# Reading a helix tyrosine: HC and LC mutations against a YlxR domain-containing protein

A tyrosine on a helix gives this site its character: a broad aromatic face that a binder can cover, with charged and polar residues around it. The target is a bacterial YlxR domain-containing protein, and the binder is an antibody Fv with a heavy chain (HC) and a light chain (LC). Structures and outcomes alike are a prediction model's reasonable guesses, not laboratory results, and whether any of these designs really binds is unknown.

Target sequence: MAEVTNKSRPRHVPQRTCVACRRTTVKRDLVRIVRTPEGTVEIDASGKKSGRGAYLCRAQQCWQSALKKERLDYALKTKLTPAEKEALLQYAHSLPAQSEEG

Starting binder, HC and LC: VH: QVQLVQSGAEVKKPGSSVKVSCKASGGNFNSYFISWVRQAPGQGLEWMGRILAAYGTINYAQKFQGRVTITADKSTSTAYMELSSLRSEDTAVYYCARSPVSTVKSYNALDYWGQGTLVTVSS VL: DIQMTQSPSSVSASVGDRVTITCRASQGISKFLAWYQQTPGKAPKLLIYAASSLQSGVPSRFSGSGSGTDFTLTISSLQPEDFATYYCQQSYYSSWTFGPGTKVDIK

A model of the two together, with the target as the first chain:
Amino acid sequence: MAEVTNKSRPRHVPQRTCVACRRTTVKRDLVRIVRTPEGTVEIDASGKKSGRGAYLCRAQQCWQSALKKERLDYALKTKLTPAEKEALLQYAHSLPAQSEEG
Amino acid sequence: QVQLVQSGAEVKKPGSSVKVSCKASGGNFNSYFISWVRQAPGQGLEWMGRILAAYGTINYAQKFQGRVTITADKSTSTAYMELSSLRSEDTAVYYCARSPVSTVKSYNALDYWGQGTLVTVSS
Amino acid sequence: DIQMTQSPSSVSASVGDRVTITCRASQGISKFLAWYQQTPGKAPKLLIYAASSLQSGVPSRFSGSGSGTDFTLTISSLQPEDFATYYCQQSYYSSWTFGPGTKVDIK
Repeated sequence: MAEVTNKSRPRHVPQRTCVACRRTTVKRDLVRIVRTPEGTVEIDASGKKSGRGAYLCRAQQCWQSALKKERLDYALKTKLTPAEKEALLQYAHSLPAQSEEG
Repeated sequence: QVQLVQSGAEVKKPGSSVKVSCKASGGNFNSYFISWVRQAPGQGLEWMGRILAAYGTINYAQKFQGRVTITADKSTSTAYMELSSLRSEDTAVYYCARSPVSTVKSYNALDYWGQGTLVTVSS
Repeated sequence: DIQMTQSPSSVSASVGDRVTITCRASQGISKFLAWYQQTPGKAPKLLIYAASSLQSGVPSRFSGSGSGTDFTLTISSLQPEDFATYYCQQSYYSSWTFGPGTKVDIK
């Protein structure tokens, strides 16, 4: 256990799973969406916001799928408002149509 | 205090390139888009593109695709816009402006603007 | 590939007048519409975001309305400092687009 966590290794990089496509990859390759303690749902690009988080690939298709199938609602344990869904779909317009790994 | 401070005015010859900088202070550089917007003398505003440095996400206006390169350096909180193959029609003031990533509250509005950088292209 | 139009392109008005400027998007943009004011030699200033929300520090004589494709900026009683050019801008799609501007001049 101890020698797994120490010095001679590649840097440990946290992994997370996309709630849409279920791909697991390094956390920095995913976008974090958070339900804040105030109950609002928003993108957390800083990675520092308090609240329950969920992750999506940087690909429009994952965002469309997650919102259509309510996977974000389930992961965040909330019901997204129409305004929140629209804002998340709008953010996805800034992303590639699909990820490099497809 | 949120500030966007741009590099100084430039005079360029046709066919050359220009690179304008935009240094952000007074906020978390990873929490907003930086957009580039230009305005030729007596003309309207043209959005050129934007970057989200946190994720390296870049989008360009179709008109500038292939000629504009937008980059950012997170360590200095500075965004850059480079325009190549300059023509006299590229004479304009170039602005940087920011919008928060969280669209639920801001709807991507450009809430803070740099002072502008005059680029003059003349033979 | 969103086209934004504004009407009128210019208007001559007097202090105290009600001025209405319209903005149209070629496709639906929901409420992702902002209005900016620009005086000569200065950077644009955000007035209205989310189609109808007043930016902090902006006087209440400015109001915005609309959703989808048709939007309006209204100045209820024009003041001397309001003589400027006004731009709408969509921020819904991957490429953001300004309207061509409306110049409000003193009559």

Residues are numbered sequentially along each chain, not by an antibody scheme. The tyrosine is target Y91. In the starting model, HC F33, L52 and V101 lie against it. HC Y55 reaches target V31, A45 and R58, while the LC sits over target E86, Q90 and H93. Each trial below changes the baseline, meaning the best design so far.

## HC F33->W + LC F32->W + LC Y93->G

HC F33, in CDR-H1, packs against target Y91. LC F32, in CDR-L1, lies on target E86 and Q90. LC Y93, in CDR-L3, only grazes target H93. Is changing all three likely to strengthen binding?

Yes, likely: a plain gain is predicted, and all three mutations enter the baseline. HC W33 covers Y91 and also reaches S94. LC W32 hydrogen-bonds to E86 and touches A87 as well as its old neighbors. LC G93 makes a backbone hydrogen bond to Q90. Tryptophan's larger aromatic surface, with a polar NH, plausibly suits these spots, but the trial can't divide the credit among the three.

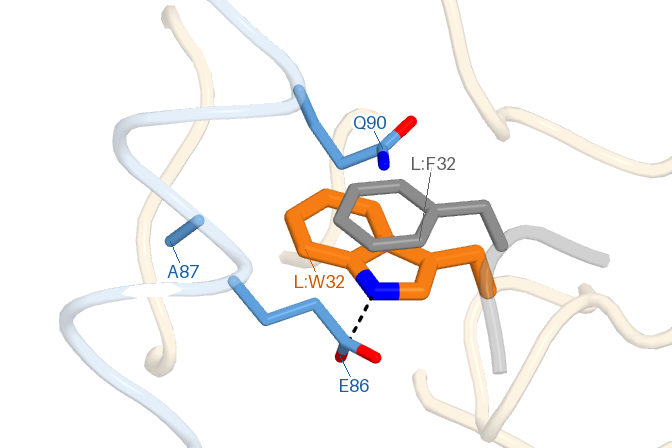
Close-up of LC F32->W with target E86, A87 and Q90; the old side chain is gray, the new one orange and the target blue. Here and below, any dashes link polar atoms that lie close in one sampled model; a bond that most other predictions lack is treated as absent in the text.

## HC V101->Q

HC V101, in CDR-H3, tucks its small greasy side chain against target I43 and Y91. Would the V101->Q variant hurt the binder's grip on the target?

Yes, it would weaken binding by a large margin, according to the prediction. The model no longer finds a placement it trusts, so there are no new contacts to read. A likely reason is that glutamine puts a polar amide where a hydrophobic side chain had met I43 and an aromatic ring. The baseline keeps V101.

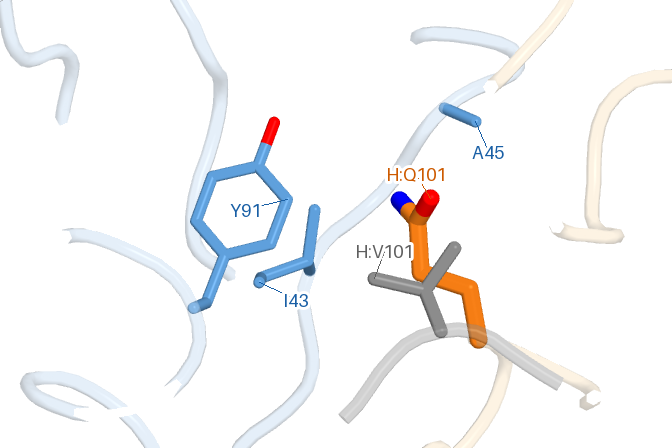
Close-up of HC V101->Q with target I43, A45 and Y91.

## HC N30->I + HC S31->N + HC Y55->T

HC N30 and S31, in CDR-H1, have only slight contact with the target's A45–S46 loop. HC Y55, in CDR-H2, does more: it packs on V31, A45 and R58, its side chain hydrogen-bonds to the backbone of D44, and its own backbone bonds to R58. Thinking about this trio for the binder: worth it?

Probably not; binding is predicted to fall. I30 now packs on S46, and N31 hydrogen-bonds to the S46 backbone. T55, however, keeps only R58, losing V31, A45 and the D44 bond. The loss of tyrosine's large surface may outweigh the small gains, though the mutations were not separated. None is kept.

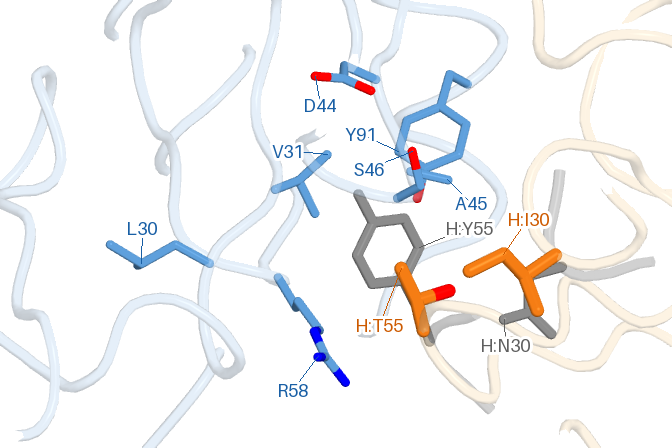
Close-up of HC Y55->T and N30->I with target L30, V31, D44, A45, S46, R58 and Y91.

## HC V101->I

Back to HC V101, still resting on target I43 and Y91. Isoleucine is also hydrophobic, with one more carbon. Should I expect V101->I to leave binding to the target intact, or change it?

Leave it intact, by the model's estimate. I101 packs on the same two residues, I43 and Y91, while LC S94 loses its packing on H93. The likely reading is that a slightly larger hydrophobic side chain does the same job as valine. With no predicted gain, the baseline stays as it was.

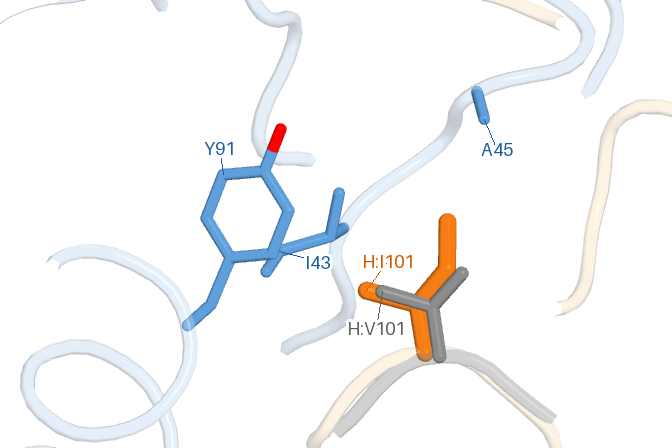
Close-up of HC V101->I with target I43, A45 and Y91.

## HC S31->E

HC S31 touches target A45 and S46 only lightly. Nearby, the target carries both an acid, D44, and a base, K49. Is S31->E likely to strengthen binding?

Yes, likely: the model predicts a plain gain, and E31 joins the baseline. Its side chain forms a salt bridge with K49, hydrogen-bonds to S46 and packs on A45 and S46. It also sits near D44, a like charge that should count against it. The attraction to K49 and the new polar contacts probably outweigh that repulsion.

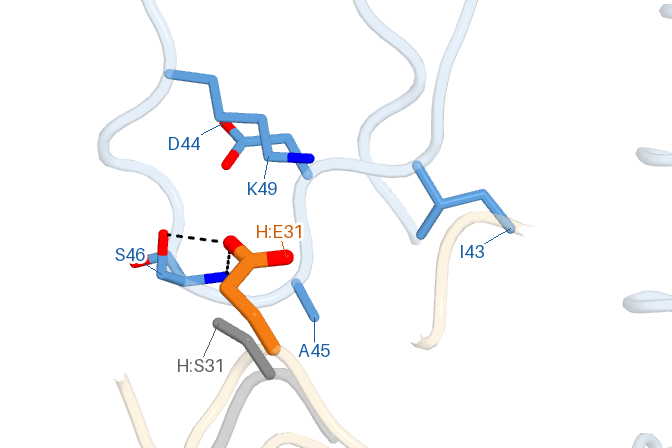
Close-up of HC S31->E with target I43, D44, A45, S46 and K49.

## LC S91->N

LC S91, in CDR-L3, has only a passing contact with target Q90. Asparagine is larger but still polar and uncharged. Would the S91->N variant hurt the binder's grip on the target?

No, binding should hold steady in the prediction. N91 touches Q90 as lightly as serine did. Elsewhere, HC N59 loses its contacts with S94, while HC T103 gains packing on A87 and Y91. A modest polar change at a spot with so little contact plausibly matters little. The baseline keeps S91.

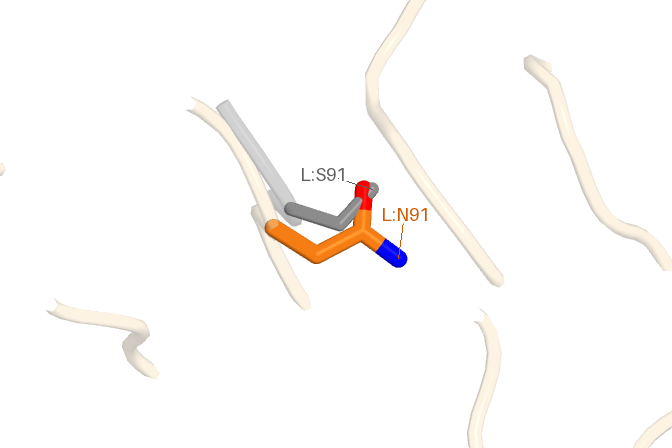
Close-up of LC S91->N, with no target residue near enough to be drawn.

## LC G93->S

LC G93, which arrived with the first trial, makes a backbone hydrogen bond to target Q90. Thinking about G93->S for the binder: worth it?

Not for binding; no change is expected. S93 loses that bond and only brushes Q90, and LC S94 lets go of H93. In return, the backbone of LC Y92 now bonds to Q90. That replacement may be why the prediction holds level. G93 remains in the baseline.

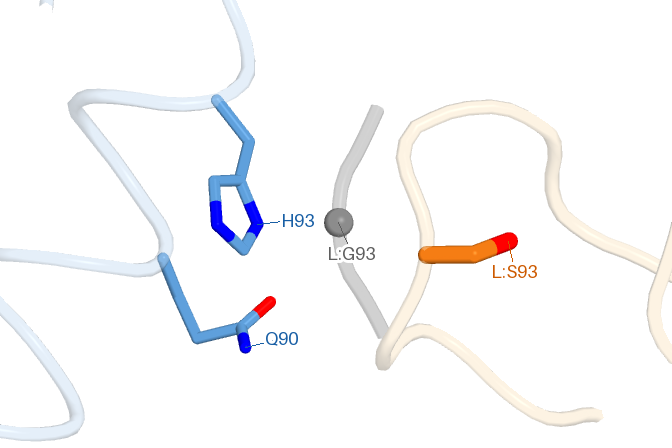
Close-up of LC G93->S with target Q90 and H93.

## HC V101->P

HC V101 is tested once more, from the same place against target I43 and Y91. Proline is nonpolar too, but its ring restricts the backbone. Should I expect V101->P to leave binding to the target intact, or change it?

Change it, for the worse, and by a large predicted margin. Yet P101 still packs on I43 and Y91, and HC L52 even gains Y91. HC S102 does give up E42 and the backbone of I43 for Y91. The contacts alone don't explain so large a drop; proline's rigidity disturbing the loop is a reasonable guess. V101 stays.

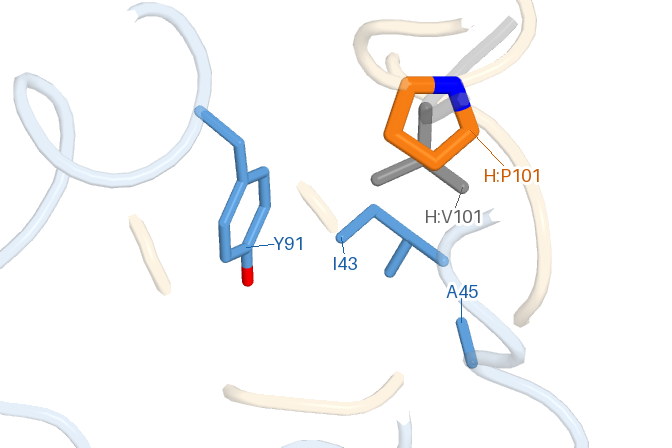
Close-up of HC V101->P with target I43, A45 and Y91.

## HC Y55->W + HC Y107->F + LC S30->H

HC Y55 packs on target V31, A45 and R58, and its backbone bonds to R58. HC Y107, in CDR-H3, has no steady target contact. LC S30, in CDR-L1, hydrogen-bonds to E86. Are these three mutations together likely to strengthen binding?

No, they probably weaken it, and the predicted loss is large. With no trustworthy placement from the model, new contacts can't be described, and the trial can't say which mutation is responsible. The larger W55 may crowd its pocket, but that is only a possibility. All three are dropped.

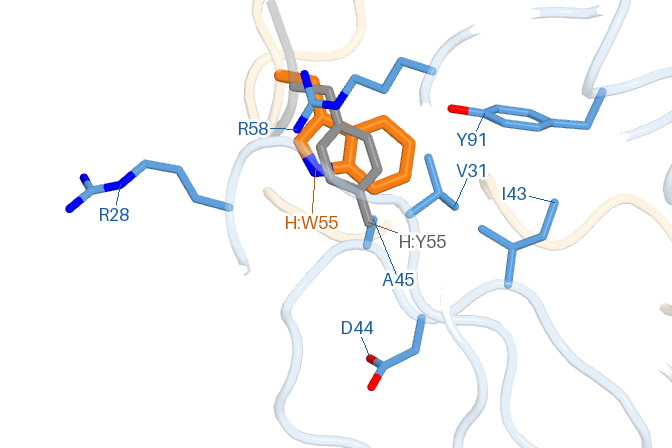
Close-up of HC Y55->W with target R28, V31, I43, D44, A45, R58 and Y91.

## LC S30->M

LC S30 hydrogen-bonds to target E86. Methionine can't make that bond with its side chain, but it is longer and greasier. Would the S30->M variant hurt the binder's grip on the target?

No, the model expects binding to hold steady. M30 packs on E86 instead of hydrogen-bonding to it. One modest contact seems to replace another, which would fit the level result. The baseline keeps S30.

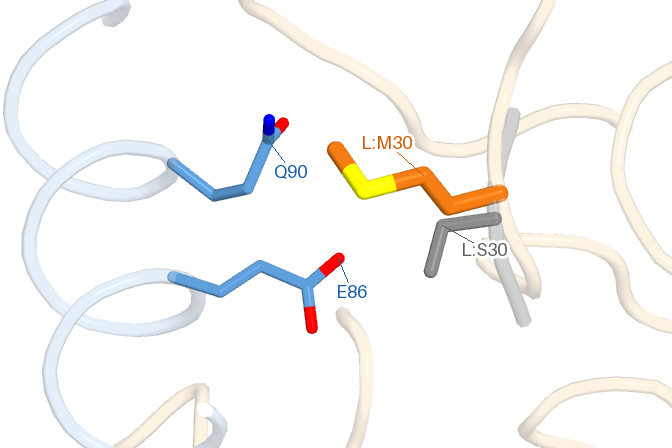
Close-up of LC S30->M with target E86 and Q90.

## LC S30->P

The same LC S30, with the same hydrogen bond to target E86, now faces a rigid, nonpolar replacement. Thinking about S30->P for the binder: worth it?

Not for binding; no change is predicted. P30 packs on E86, much as methionine did. Around it, LC G93 and S94 lose hydrogen bonds, while HC N108 and the backbones of LC S91 and Y92 gain bonds to Q90. These exchanges may roughly cancel. S30 stays.

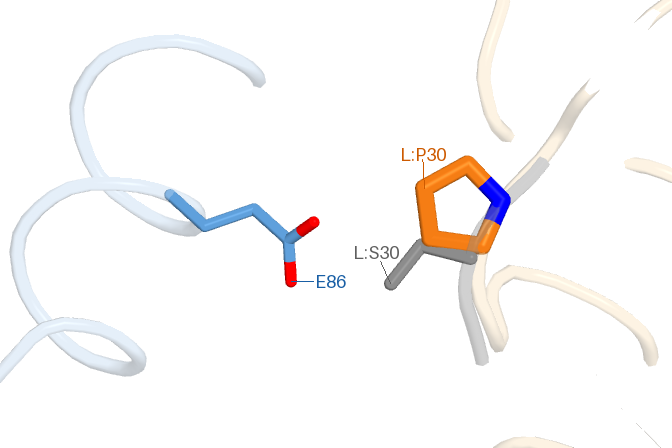
Close-up of LC S30->P with target E86.

## HC E31->F + HC T103->M + LC G93->N

HC E31 holds its salt bridge with target K49 and its contacts with A45 and S46. HC T103, in CDR-H3, hydrogen-bonds to the backbone of A87. LC G93 bonds to Q90 through its own backbone. Should I expect this trio to leave binding to the target intact, or change it?

Change it, for the worse: a large loss is predicted, again without a placement to trust. Phenylalanine has no charge to offer K49, so losing the salt bridge may contribute. The other two mutations could matter as well, and nothing here separates them. The baseline is unchanged.

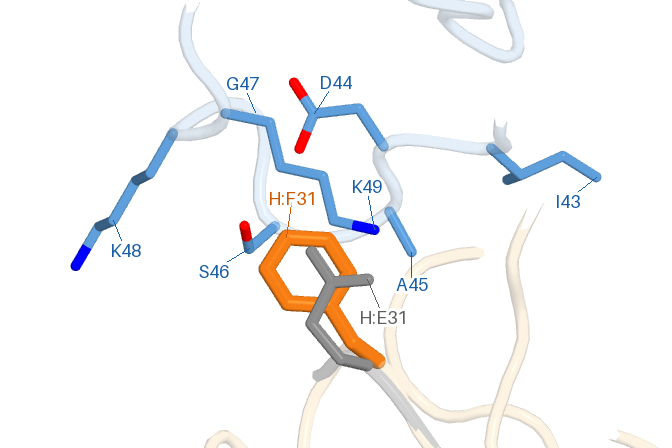
Close-up of HC E31->F, laid onto the earlier design's pose, with target I43, D44, A45, S46, G47, K48 and K49.

## HC S102->N

HC S102, in CDR-H3, packs on target E42, and its side chain hydrogen-bonds to the backbone of I43. Is S102->N likely to strengthen binding?

Yes, likely: a plain gain is predicted, and N102 enters the baseline. It keeps the bond to the I43 backbone and the packing on E42, and adds packing on I43. HC L52 regains Y91, though HC T103 loses its bond to A87. Asparagine's extra size, with its polarity retained, is the probable advantage.

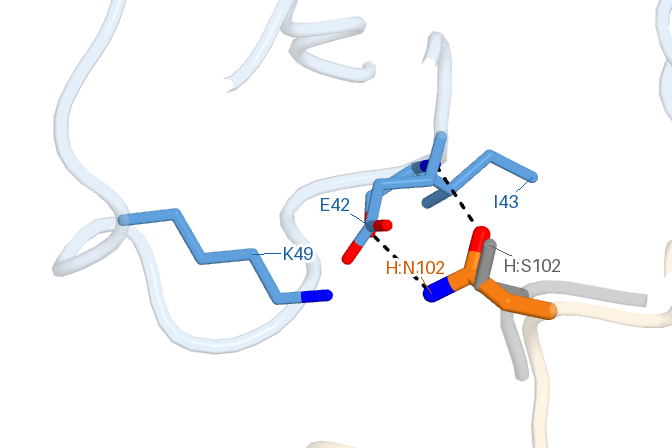
Close-up of HC S102->N with target E42, I43 and K49.

## LC S91->R

LC S91 still meets target Q90 only in passing. Arginine is much larger and positively charged. Would the S91->R variant hurt the binder's grip on the target?

Yes, it would weaken binding, the model predicts. R91 gains nothing at Q90, while LC S94 loses its hydrogen bond and packing at H93, and LC Y92 picks up H93 instead. Arginine's bulk or charge may disturb the neighboring loop, but the contacts only hint at this. S91 is kept.

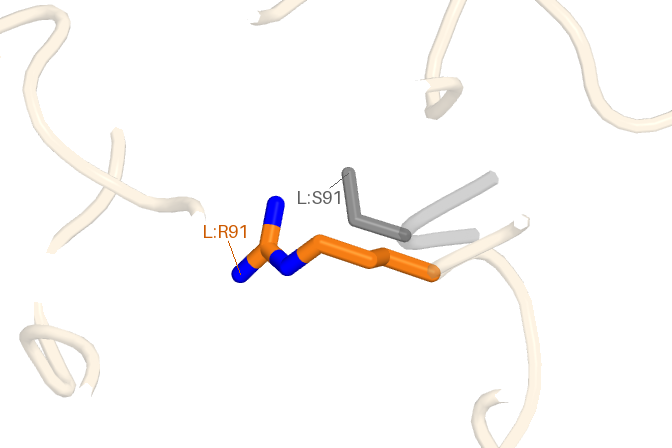
Close-up of LC S91->R, with no target residue near enough to be drawn.

## HC Y55->R + HC T57->L + HC N102->P

HC Y55 covers target V31, A45 and R58. HC T57, in CDR-H2, packs on S94. HC N102 touches E42 and I43 and bonds to the I43 backbone. Thinking about these three for the binder: worth it?

Probably not; binding is predicted to fall by a large margin. R55 hydrogen-bonds to the backbones of R28 and L30 but loses its packing on V31 and R58. L57 adds L95. P102 leaves E42 and I43 for A87 and Q90, and HC E31 loses its contacts with A45. Proline can't replace asparagine's side-chain hydrogen bond, a plausible part of the loss, but the shares remain unknown. None is carried forward.

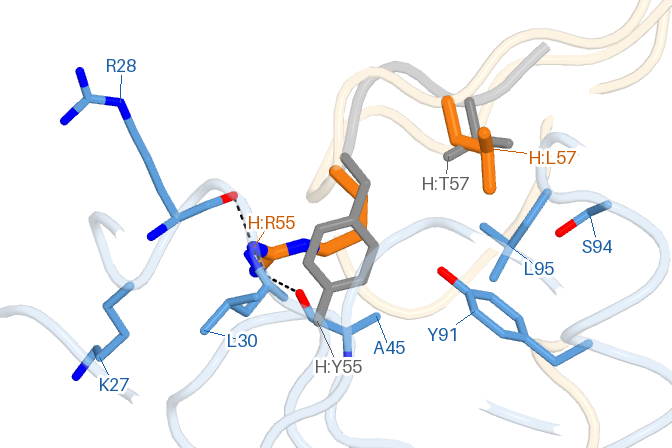
Close-up of HC Y55->R and T57->L with target K27, R28, L30, A45, Y91, S94 and L95.

## The design that stands

The best design overall is the baseline after S102->N. It carries HC S31->E, F33->W and S102->N with LC F32->W and Y93->G, and is predicted to bind far better than the start.

Final binder, HC and LC: VH: QVQLVQSGAEVKKPGSSVKVSCKASGGNFNEYWISWVRQAPGQGLEWMGRILAAYGTINYAQKFQGRVTITADKSTSTAYMELSSLRSEDTAVYYCARSPVNTVKSYNALDYWGQGTLVTVSS VL: DIQMTQSPSSVSASVGDRVTITCRASQGISKWLAWYQQTPGKAPKLLIYAASSLQSGVPSRFSGSGSGTDFTLTISSLQPEDFATYYCQQSYGSSWTFGPGTKVDIK

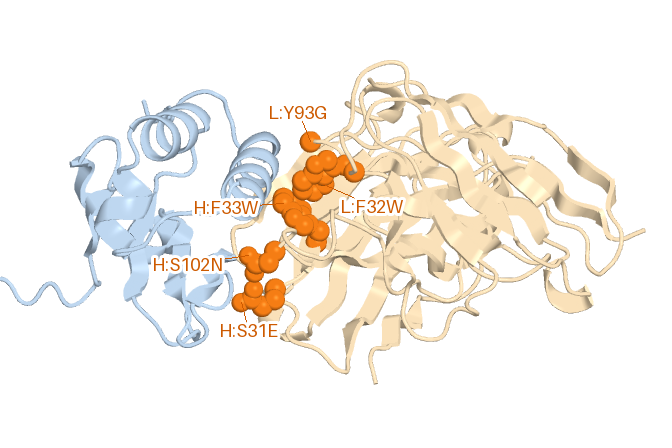
The whole final complex, target pale blue and binder pale orange, with side chains that differ from the start as orange spheres.

## What this target wants from a binder

Around Y91, the predictions favor hydrophobic and aromatic cover. HC 101 wants a compact hydrophobic side chain: valine and isoleucine serve equally, while glutamine and proline are predicted to cost a great deal. Tryptophan at HC 33 and LC 32 looks favorable, though the two arrived together with LC G93.

Near K49, the predictions favor an acid at HC 31, despite D44 close by. At HC 102, asparagine suits E42 and I43 better than serine. Tyrosine is the safest choice at HC 55, since every trial replacing it was predicted to lose, though always alongside other mutations.

The LC edge is more forgiving. Position 30 tolerates serine, methionine or proline, and position 93 glycine or serine. Position 91 accepts serine or asparagine, but arginine is best avoided.